Designing a minibinder for a NadR/Ttd14 AAA domain-containing protein

How can a small helical binder cover a hydrophobic patch ringed by charges of both signs? This site, on a NadR/Ttd14 AAA domain-containing protein from Bacteroidota, spans a helix and a neighboring strand. Phenylalanine, methionine, leucine and alanine lie between basic and acidic residues, and polar groups are costly to take out of water unless they find new partners.

Target sequence, possibly one domain of the protein: MLHLKKSIQFVTVHGPESTGKTTLALALANTFTLPWIAEEARKHIVKGQTFTEKDILRLAQLQYEAEKKAILSKEGALILADTNLINYAVWLTWENFTVPSWLKKAISNQPYRYNLLLQVDVPWVNDGFRKISDQSLRRKWFMLYAQILDNYGLYYEVIDGDYTSRENMAISLLEKWWTLH

Starting binder: RRRRSSSFDSFFDDFFRRYAALYARFAGPDAGRRWLDRLLSSDDDSAVDIFIAARRELRGPWRLLR

Structure prediction before any mutation:
């Protein structure tokens, strides 16, 4: 048997804040009865916290350990992830910090076969103050995710449209990927 | 005038040029130049849409270039 389904692969949802990443990841995990990994950073961030380069790298290490633990502890073909180590490469690059060699190697070692990138074409919080400035930042973050994913040679599909269209598109893609194996 | 699209200008220049090169390889150099000119002269919302459309159109050729 040349190909056995021995290795676990991630299906990761990427995108800027307020694009519905967590909601979509949970919907997919529920629809396909798949294990799910939350974004590890949420467990360690206090509202309003500022982050040094060392803080970002520590969160990346915590994320990496959580991902490795999930691979070892779960059986099956796919794990749904609300972001992955790519998020920290994006974050470091946004802050004009260097992505260290260990993180580059970790990203290359992880089974990030399937990636969904959420477009910023859904409404943000309607506070009125900084919609144009916040939307401009969201577009720049989206393009940075796309750039970083392409730089690591990772396959991804862009998910766009209203929330219903996004869910339907993601389900259709995952059905296809599931059937592959 | 490229400077009008400032939010994507210098930060993503090499990235967008790679997509233009992919277009040029599969549709000729004029197509690559026109695509890049259209993207860089667009507002940021249109530029994102232009990028997404290119990624979807070039998905097969992109695999070949990887």
């Amino acid at each position: 048997m040349l190909h056995l389904k021995k290795s676990i692969q991630f299906v990761t949802v990427h995108g800027p804040e307020s694009t519905g990443k967590t909601t979509l990841a949970l919907a997919l995990a529920n629809t396909f009865t798949l294990p799910w990994i939350a974004e590890e950073a949420r467990k360690h961030i206090v509202k309003g916290q500022t982050f040094t380069e060392k803080d970002i790298l520590r969160l990346a290490q915590l994320q990496y350990e959580a991902e490795k633990k999930a691979i070892l502890s779960k059986e099956g073909a796919l794990i749904l992830a609300d972001t992955n180590l790519i998020n920290y490469a994006v974050w470091l690059t946004w802050e004009n910090f260097t992505v260290p060699s260990w993180l580059k190697k970790a990203i290359s070692n992880q089974p990030y076969r399937y990636n969904l990138l959420l477009q910023v074409d859904v409404p943000w919080v309607n506070d009125g103050f900084r919609k144009i400035s916040d939307q401009s930042l969201r577009r720049k973050w989206f393009m940075l995710y796309a750039q970083i994913l392409d730089n690591y040679g990772l396959y991804y599909e862009v998910i766009d449209g209203d929330y219903t269209s996004r869910e339907n598109m993601a389900i259709s893609l995952l059905e296809k990927w599931w059937t592959l194996h | 005038r490229r400077r009008r699209s400032s939010s994507f200008d210098s930060f993503f220049d090499d990235f967008f040029r790679r997509y233009a090169a992919l277009y040029a390889r599969f549709a000729g150099p004029d197509a690559g130049r026109r695509w890049l000119d259209r993207l860089l002269s667009s507002d940021d919302d249109s530029a994102v849409d232009i990028f997404i459309a290119a990624r979807r159109e070039l998905r097969g050729p992109w695999r070949l270039l990887r």

At the start, the binder's F8, F11, F12, F15, F16, V48 and F51 surround the target's F142, M143, L144 and A146, while binder arginines 55, 56 and 59 reach toward the strand. Binder positions run to 66, so all higher numbers belong to the target.

Every structure and binding outcome here comes from computation, and none from measurement. Each step alters the running best, initially the starting design, and its substitutions carry forward only where stated.

1. In binder helix 4, D44 lies against the target's R139, and F51 covers F142, M143 and A146. What do D44->T and F51->I do?

Prediction: The effect is strongly negative, and no reliable bound arrangement emerges. Isoleucine may be too small to replace the ring on the hydrophobic patch, although the threonine could share the blame.

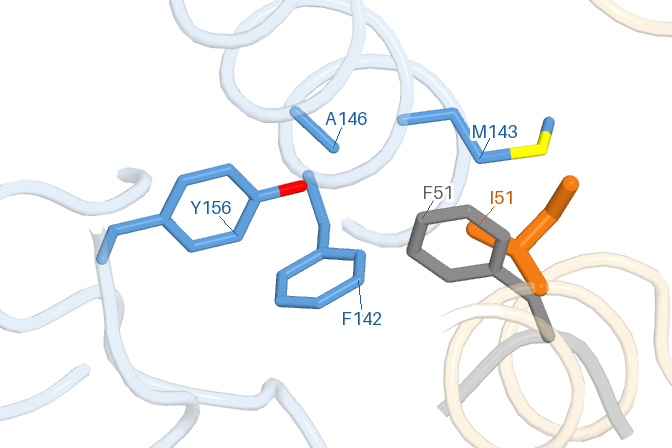
F51->I is shown with target F142, M143, A146 and Y156, with the old side chain gray, the new one orange and target residues blue. Dashes in these pictures mark polar contacts in a single prediction; the discussion ignores those that don't recur across predictions.

2. Binder F15 touches the target's M143, A146, Q147 and D150, while V48 meets Q119, R139 and F142. How do F15->Y and V48->D fare?

Prediction: The calculation heavily disfavors them and cannot place the binder with confidence. Burying a carboxylate beside F142 is a plausible cost, but the tyrosine's part is unresolved.

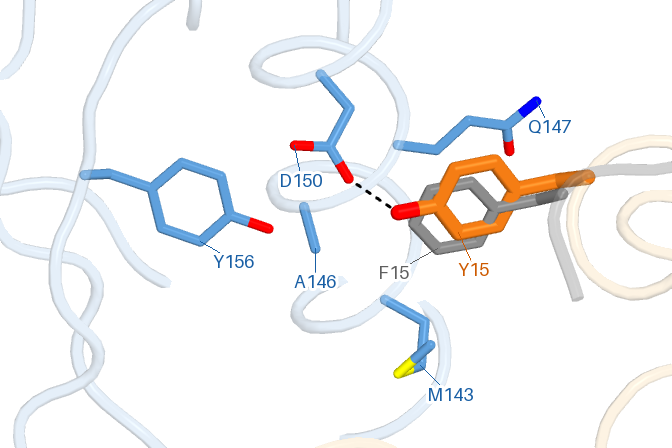
F15->Y is shown with target M143, A146, Q147, D150 and Y156.

3. Binder F15, in helix 2, spans the target from M143 to D150, and D45 forms a salt bridge with R139. What follows from F15->H and D45->A?

Prediction: This variant is expected to bind more tightly and becomes the running best. H15 leaves M143, stays against A146, Q147 and D150, and adds a hydrogen bond to D150. A45 only grazes R139, while binder R18 gains contact with D150 and R59 with Y155. A ring that donates a hydrogen bond may suit this polar rim, though neither substitution is tested alone.

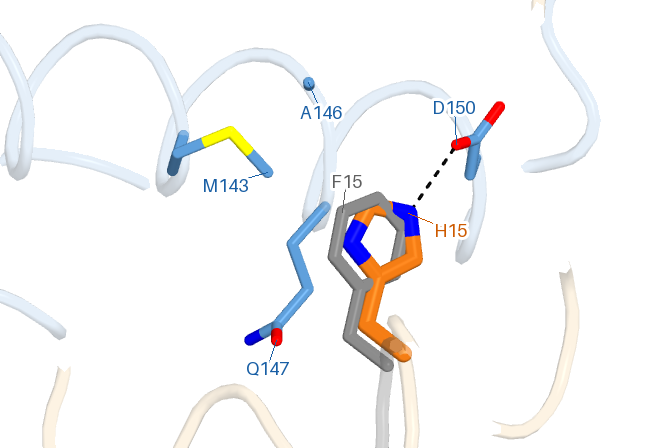
F15->H is shown with target M143, A146, Q147 and D150.

4. Binder R55, in helix 4, pairs with the target's D150 and hydrogen-bonds to Y156, including its backbone. R63 has no lasting contact. What about R55->M with R63->N?

Prediction: The pair is expected to hurt badly. M55 rests against Y156 and V158, and N63 brushes Y155. Methionine reproduces none of arginine's polar bonds, which probably matters beside an exposed strand backbone.

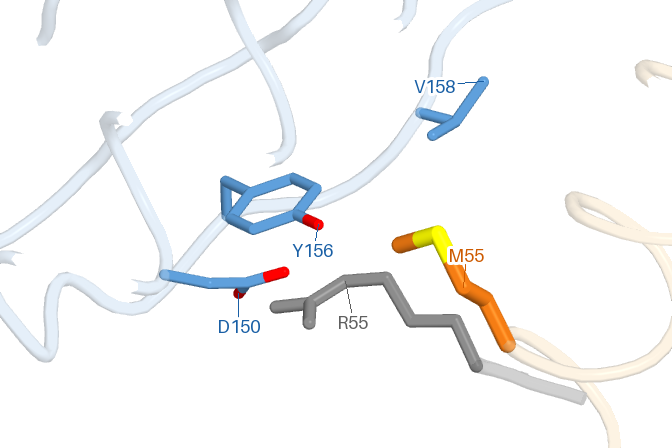
R55->M is shown with target D150, Y156 and V158.

5. Binder F8, in helix 1, sits against the target's R139, K140 and M143, and A45 just reaches R139. What is the effect of F8->Y and A45->W?

Prediction: Binding is computed to be far weaker, with no dependable model of the complex. Either the added hydroxyl or the bulky tryptophan could crowd the area around R139.

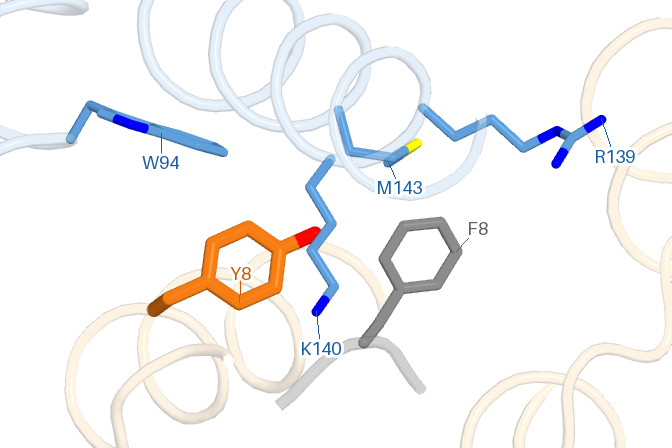
F8->Y is overlaid on the earlier design's pose, with target W94, R139, K140 and M143.

6. Binder D44 now skims the target's S136 and R139, while R55 engages D150 and Y156. How do D44->P and R55->H compare?

Prediction: The effect is about neutral, and the running best stands. P44 lightly touches R139. H55 gives up the salt bridge but still lies against Y156 and bonds to its backbone, suggesting that the strand contact matters more here than the charge.

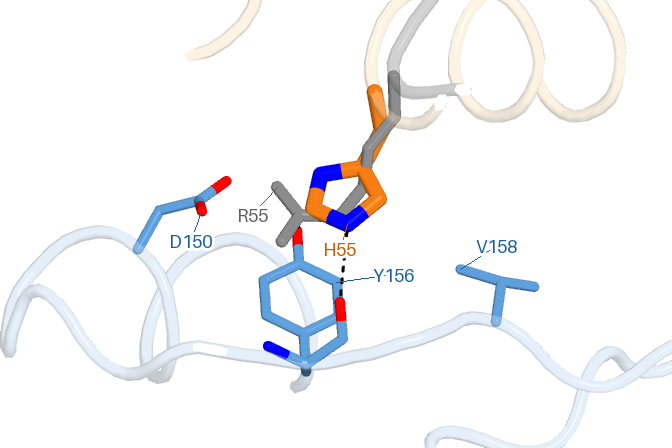
R55->H is shown with target D150, Y156 and V158.

7. Binder A45 is at the fringe of the target's R139, and V48 nestles among Q119, R139, F142 and M143. What happens with A45->Y and V48->Y?

Prediction: They are strongly disfavored by the calculation, which leaves the binder's placement uncertain. A space that fits valine may not admit an aromatic ring, especially with another added one helical turn away.

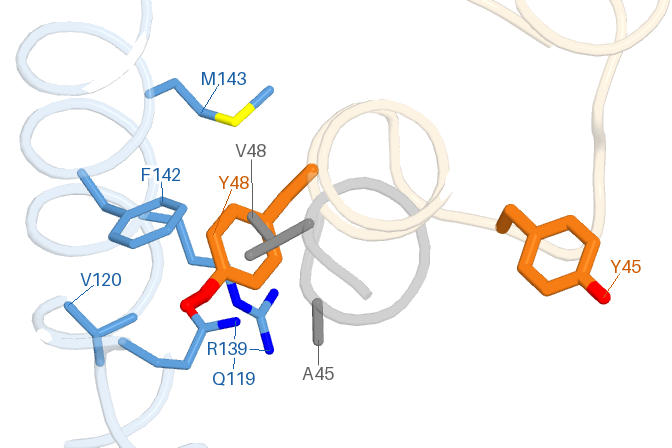
V48->Y and A45->Y are shown with target Q119, V120, R139, F142 and M143.

8. Binder H15 contacts the target's A146, Q147 and D150. R56 bonds to the V158 backbone and forms a salt bridge with D160. What do H15->N and R56->N bring?

Prediction: The variant is expected to bind more weakly. N15 holds only Q147, now with a hydrogen bond, N56 makes no persistent contact, and binder R55 loses its bridge to D150. Asparagine seems too short to do either original job.

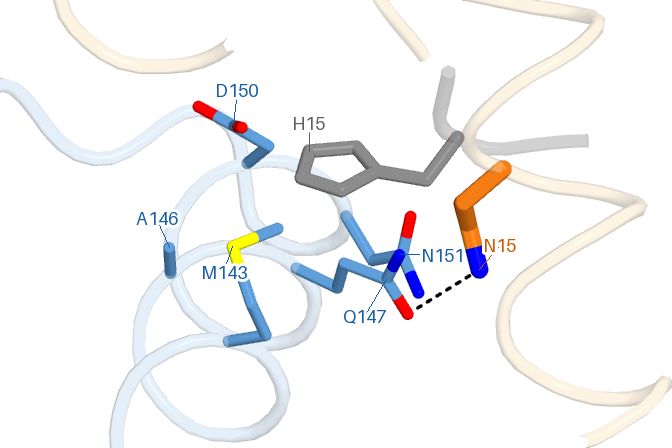
H15->N is shown with target M143, A146, Q147, D150 and N151.

9. Binder F12, in a loop, covers the target's M143 and L144, and R55 links D150 and Y156. Where do F12->M and R55->Y lead?

Prediction: The effect is negative. M12 keeps M143 but loses L144, and binder F8 leaves R139. Y55 makes the same kinds of contact as histidine in step 6, so suspicion falls on the lost ring at 12, although tyrosine's bulk may contribute.

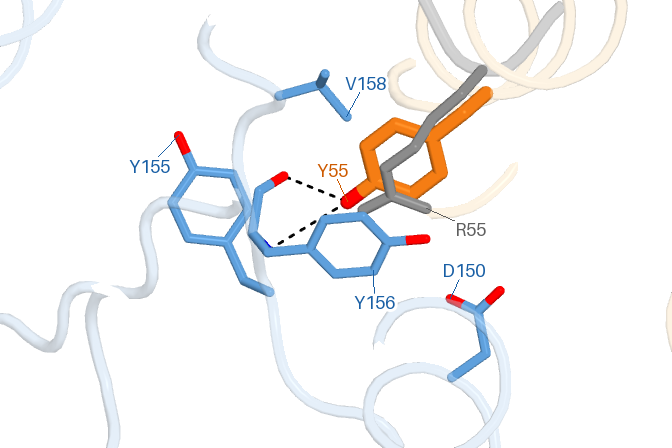
R55->Y is shown with target D150, Y155, Y156 and V158.

10. Binder F51 rests on the target's M143 and A146, and R59 on Y155. What results from F51->Y and R59->L?

Prediction: The substitutions are expected to hurt. Y51 keeps its packing and adds hydrogen bonds to D150 and Y156, while L59 hardly reaches E157. Binder H15 loses A146, and R18 loses D150. The new bonds may not repay the disturbed neighbors or the missing arginine.

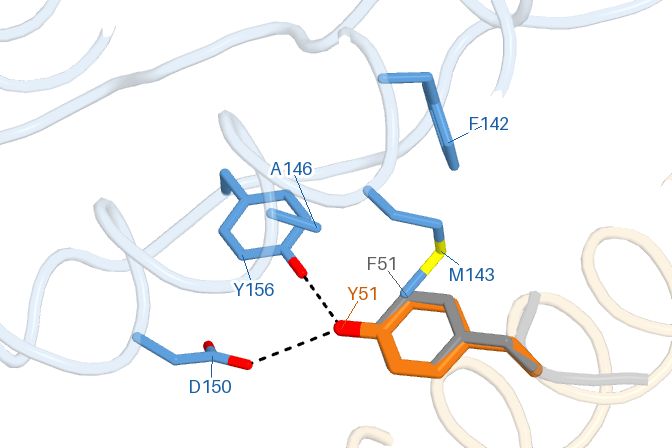
F51->Y is shown with target F142, M143, A146, D150 and Y156.

11. With binder A45 grazing the target's R139, and F51 on M143 and A146, how do A45->R and F51->H perform?

Prediction: Much weaker binding is expected. R45 presses a positive charge close to R139, H51 retains only M143, and binder H15 loses its A146 contact and its bond to D150. Charge repulsion and poorer hydrophobic cover probably both contribute.

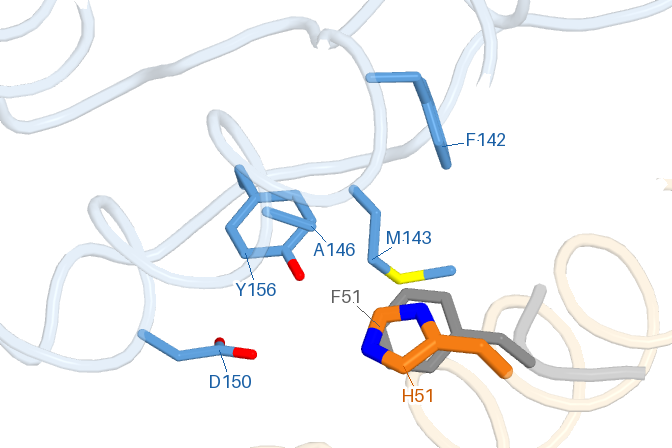
F51->H is shown with target F142, M143, A146, D150 and Y156.

12. Binder Y19, in helix 2, touches and hydrogen-bonds to the target's D150, and R55 engages D150 and Y156. What comes of Y19->I with R55->H?

Prediction: The calculation favors this pair, and both enter the running best. I19 has no stable target contact, and H55 keeps the Y156 backbone bond. Binder F51 gains F142, and L65 meets D150. Since R55->H is part of a neutral pair in step 6, I19 may help by letting its neighbors settle, but the differing partner substitutions leave this unproven.

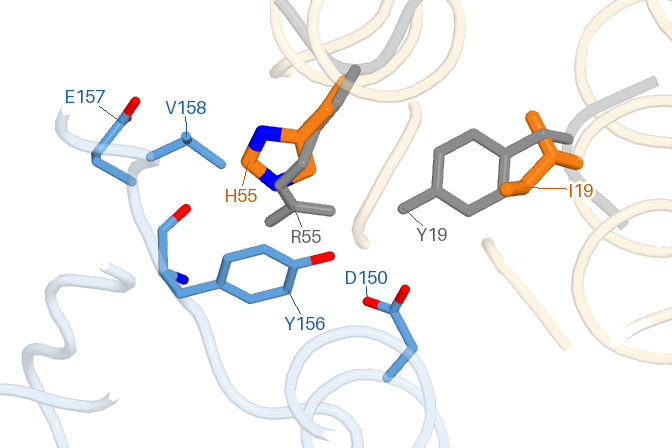
R55->H and Y19->I are shown with target D150, Y156, E157 and V158.

13. Binder R17, in helix 2, makes no regular target contact, and D44 skims S136 and R139. What do R17->E and D44->P change?

Prediction: The effect is severely negative, with no trustworthy bound structure. The old contacts do not explain this; reversing the charge at 17 might disturb the binder itself.

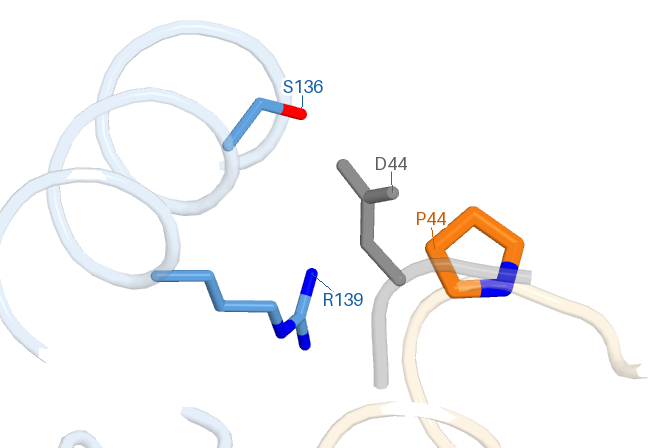
D44->P is overlaid on the earlier design's pose, with target S136 and R139.

14. Binder R59, in helix 4, now forms a salt bridge with the target's E157, while D44 lies near S136 and R139. How does D44->P fare alongside R59->L?

Prediction: This combination is expected to hurt greatly, and the modelled placement is unreliable. Leucine cannot answer the charge of E157, a likely cost, though proline may add to it.

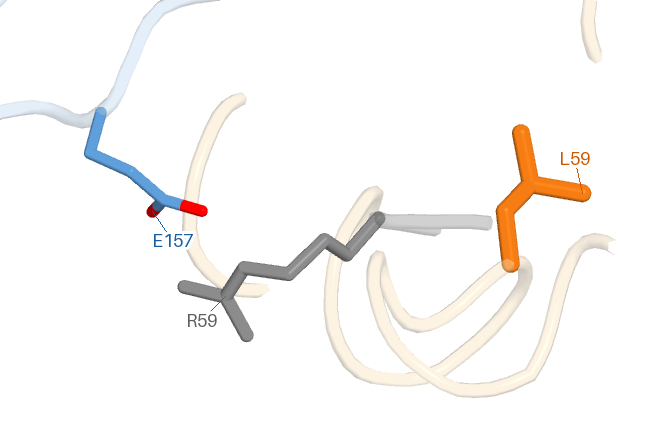
R59->L is overlaid on the earlier design's pose, with target E157.

15. Binder S10, in helix 1, has no consistent target partner, and D49, in helix 4, brushes Q119. What about S10->R and D49->E?

Prediction: The pair is disfavored by the calculation. R10 finds no partner either, and binder L65 loses D150. E49 hydrogen-bonds to Q119 but approaches the target's D121 and D160, where repulsion may outweigh the new bond.

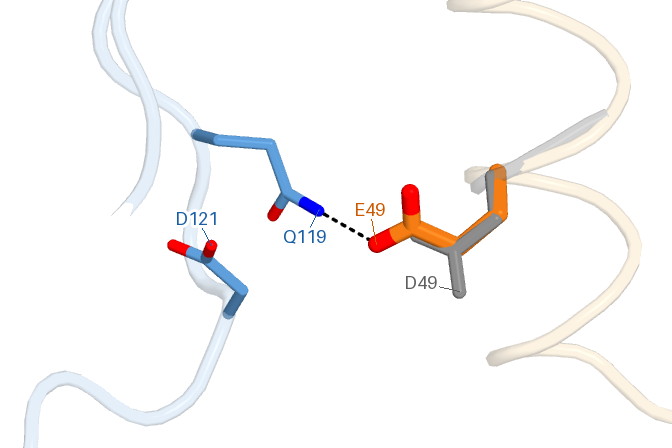
D49->E is shown with target Q119 and D121.

16. Binder R4, in the opening loop, has no sustained target contact, whereas R59 pairs with E157. What follows from R4->N and R59->L?

Prediction: The variant is predicted to bind far more weakly and yields no convincing complex. Every pair containing R59->L loses ground, which points to a role for that arginine without isolating it.

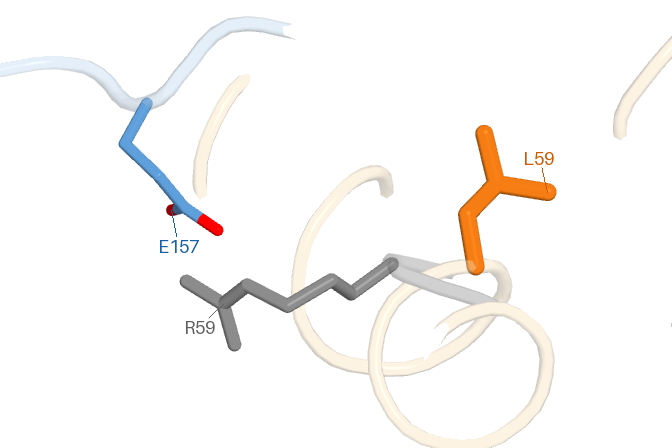
R59->L is shown beside target E157, laid onto the earlier design's pose.

17. Binder R3, in the same loop, lacks a steady partner, and D44 only skirts the target's S136 and R139. What is the effect of R3->E with D44->P?

Prediction: Essentially no change is expected, so neither is kept. E3 remains unengaged, and P44 grazes R139. Proline thus appears tolerable here, suggesting that the losses in steps 13 and 14 owe more to its partners or to the combinations.

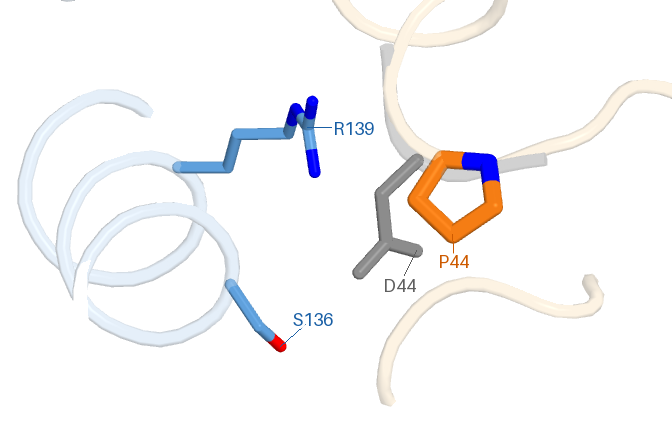
D44->P is shown with target S136 and R139.

18. Binder F12 covers the target's M143 and L144, and H55 lies against Y156 and bonds to its backbone. What do F12->M and H55->N do?

Prediction: The calculation strongly disfavors them. M12 trades L144 for Q147, and N55 hydrogen-bonds to Y156 without the backbone bond or the packing. Binder F8 shifts from M143 toward W94 and L144. A new salt bridge from binder D9 to K140 apparently cannot offset the changes at both patch and strand.

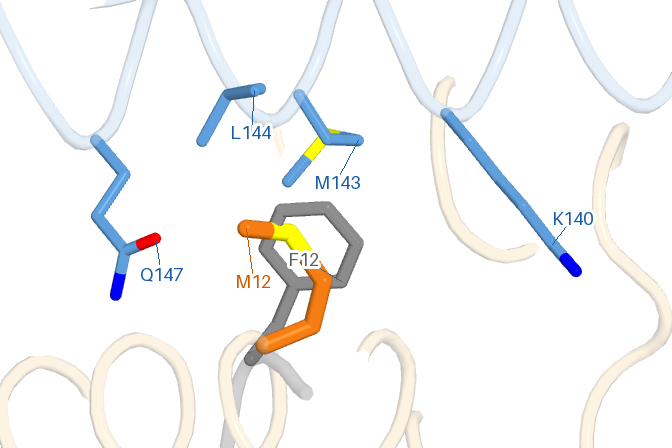
F12->M is shown with target K140, M143, L144 and Q147.

The overall best comes from step 12 and carries F15->H, Y19->I, D45->A and R55->H. Its interface is modelled with confidence, and it is predicted to bind far more tightly than the start.

Final binder: RRRRSSSFDSFFDDHFRRIAALYARFAGPDAGRRWLDRLLSSDDASAVDIFIAAHRELRGPWRLLR

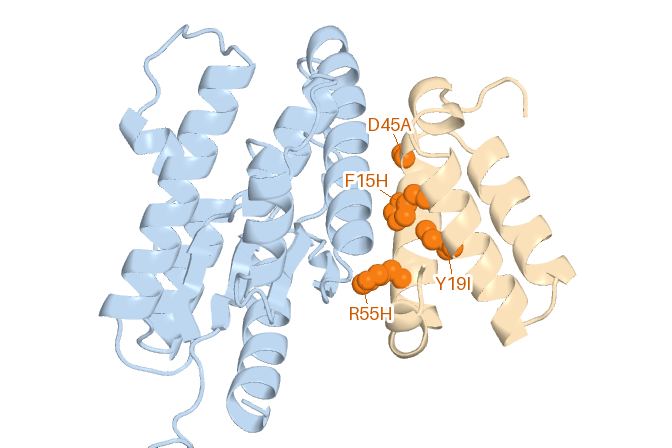
The final complex is shown with the target pale blue, the binder pale orange and side chains that differ from the start as orange spheres.

What does this target want from a binder? Because the substitutions come in pairs, single-position preferences are inferences. At the center, the predictions favor hydrophobic cover for the target's F142, M143, L144 and A146, supplied by phenylalanines at binder positions 8, 12 and 51 and a compact valine at 48. Binder F11, F16 and I52 complete this surface but are never varied.

At the rim, they favor polar side chains of the right reach: histidine at 15 for the target's D150, histidine or arginine at 55 for the Y156 backbone, arginine at 56 for the V158 backbone and D160, and arginine at 59 for E157. A small alanine serves at binder position 45, and position 19 needs no bond to the target.

The predictions argue against bulk or positive charge at binder position 45, charged or large residues at 48, replacing the central phenylalanines, shortening the rim residues to asparagine, and extending an acid toward the target's D121 and D160. They also suggest caution at positions such as binder R17, which may matter without steadily touching the target.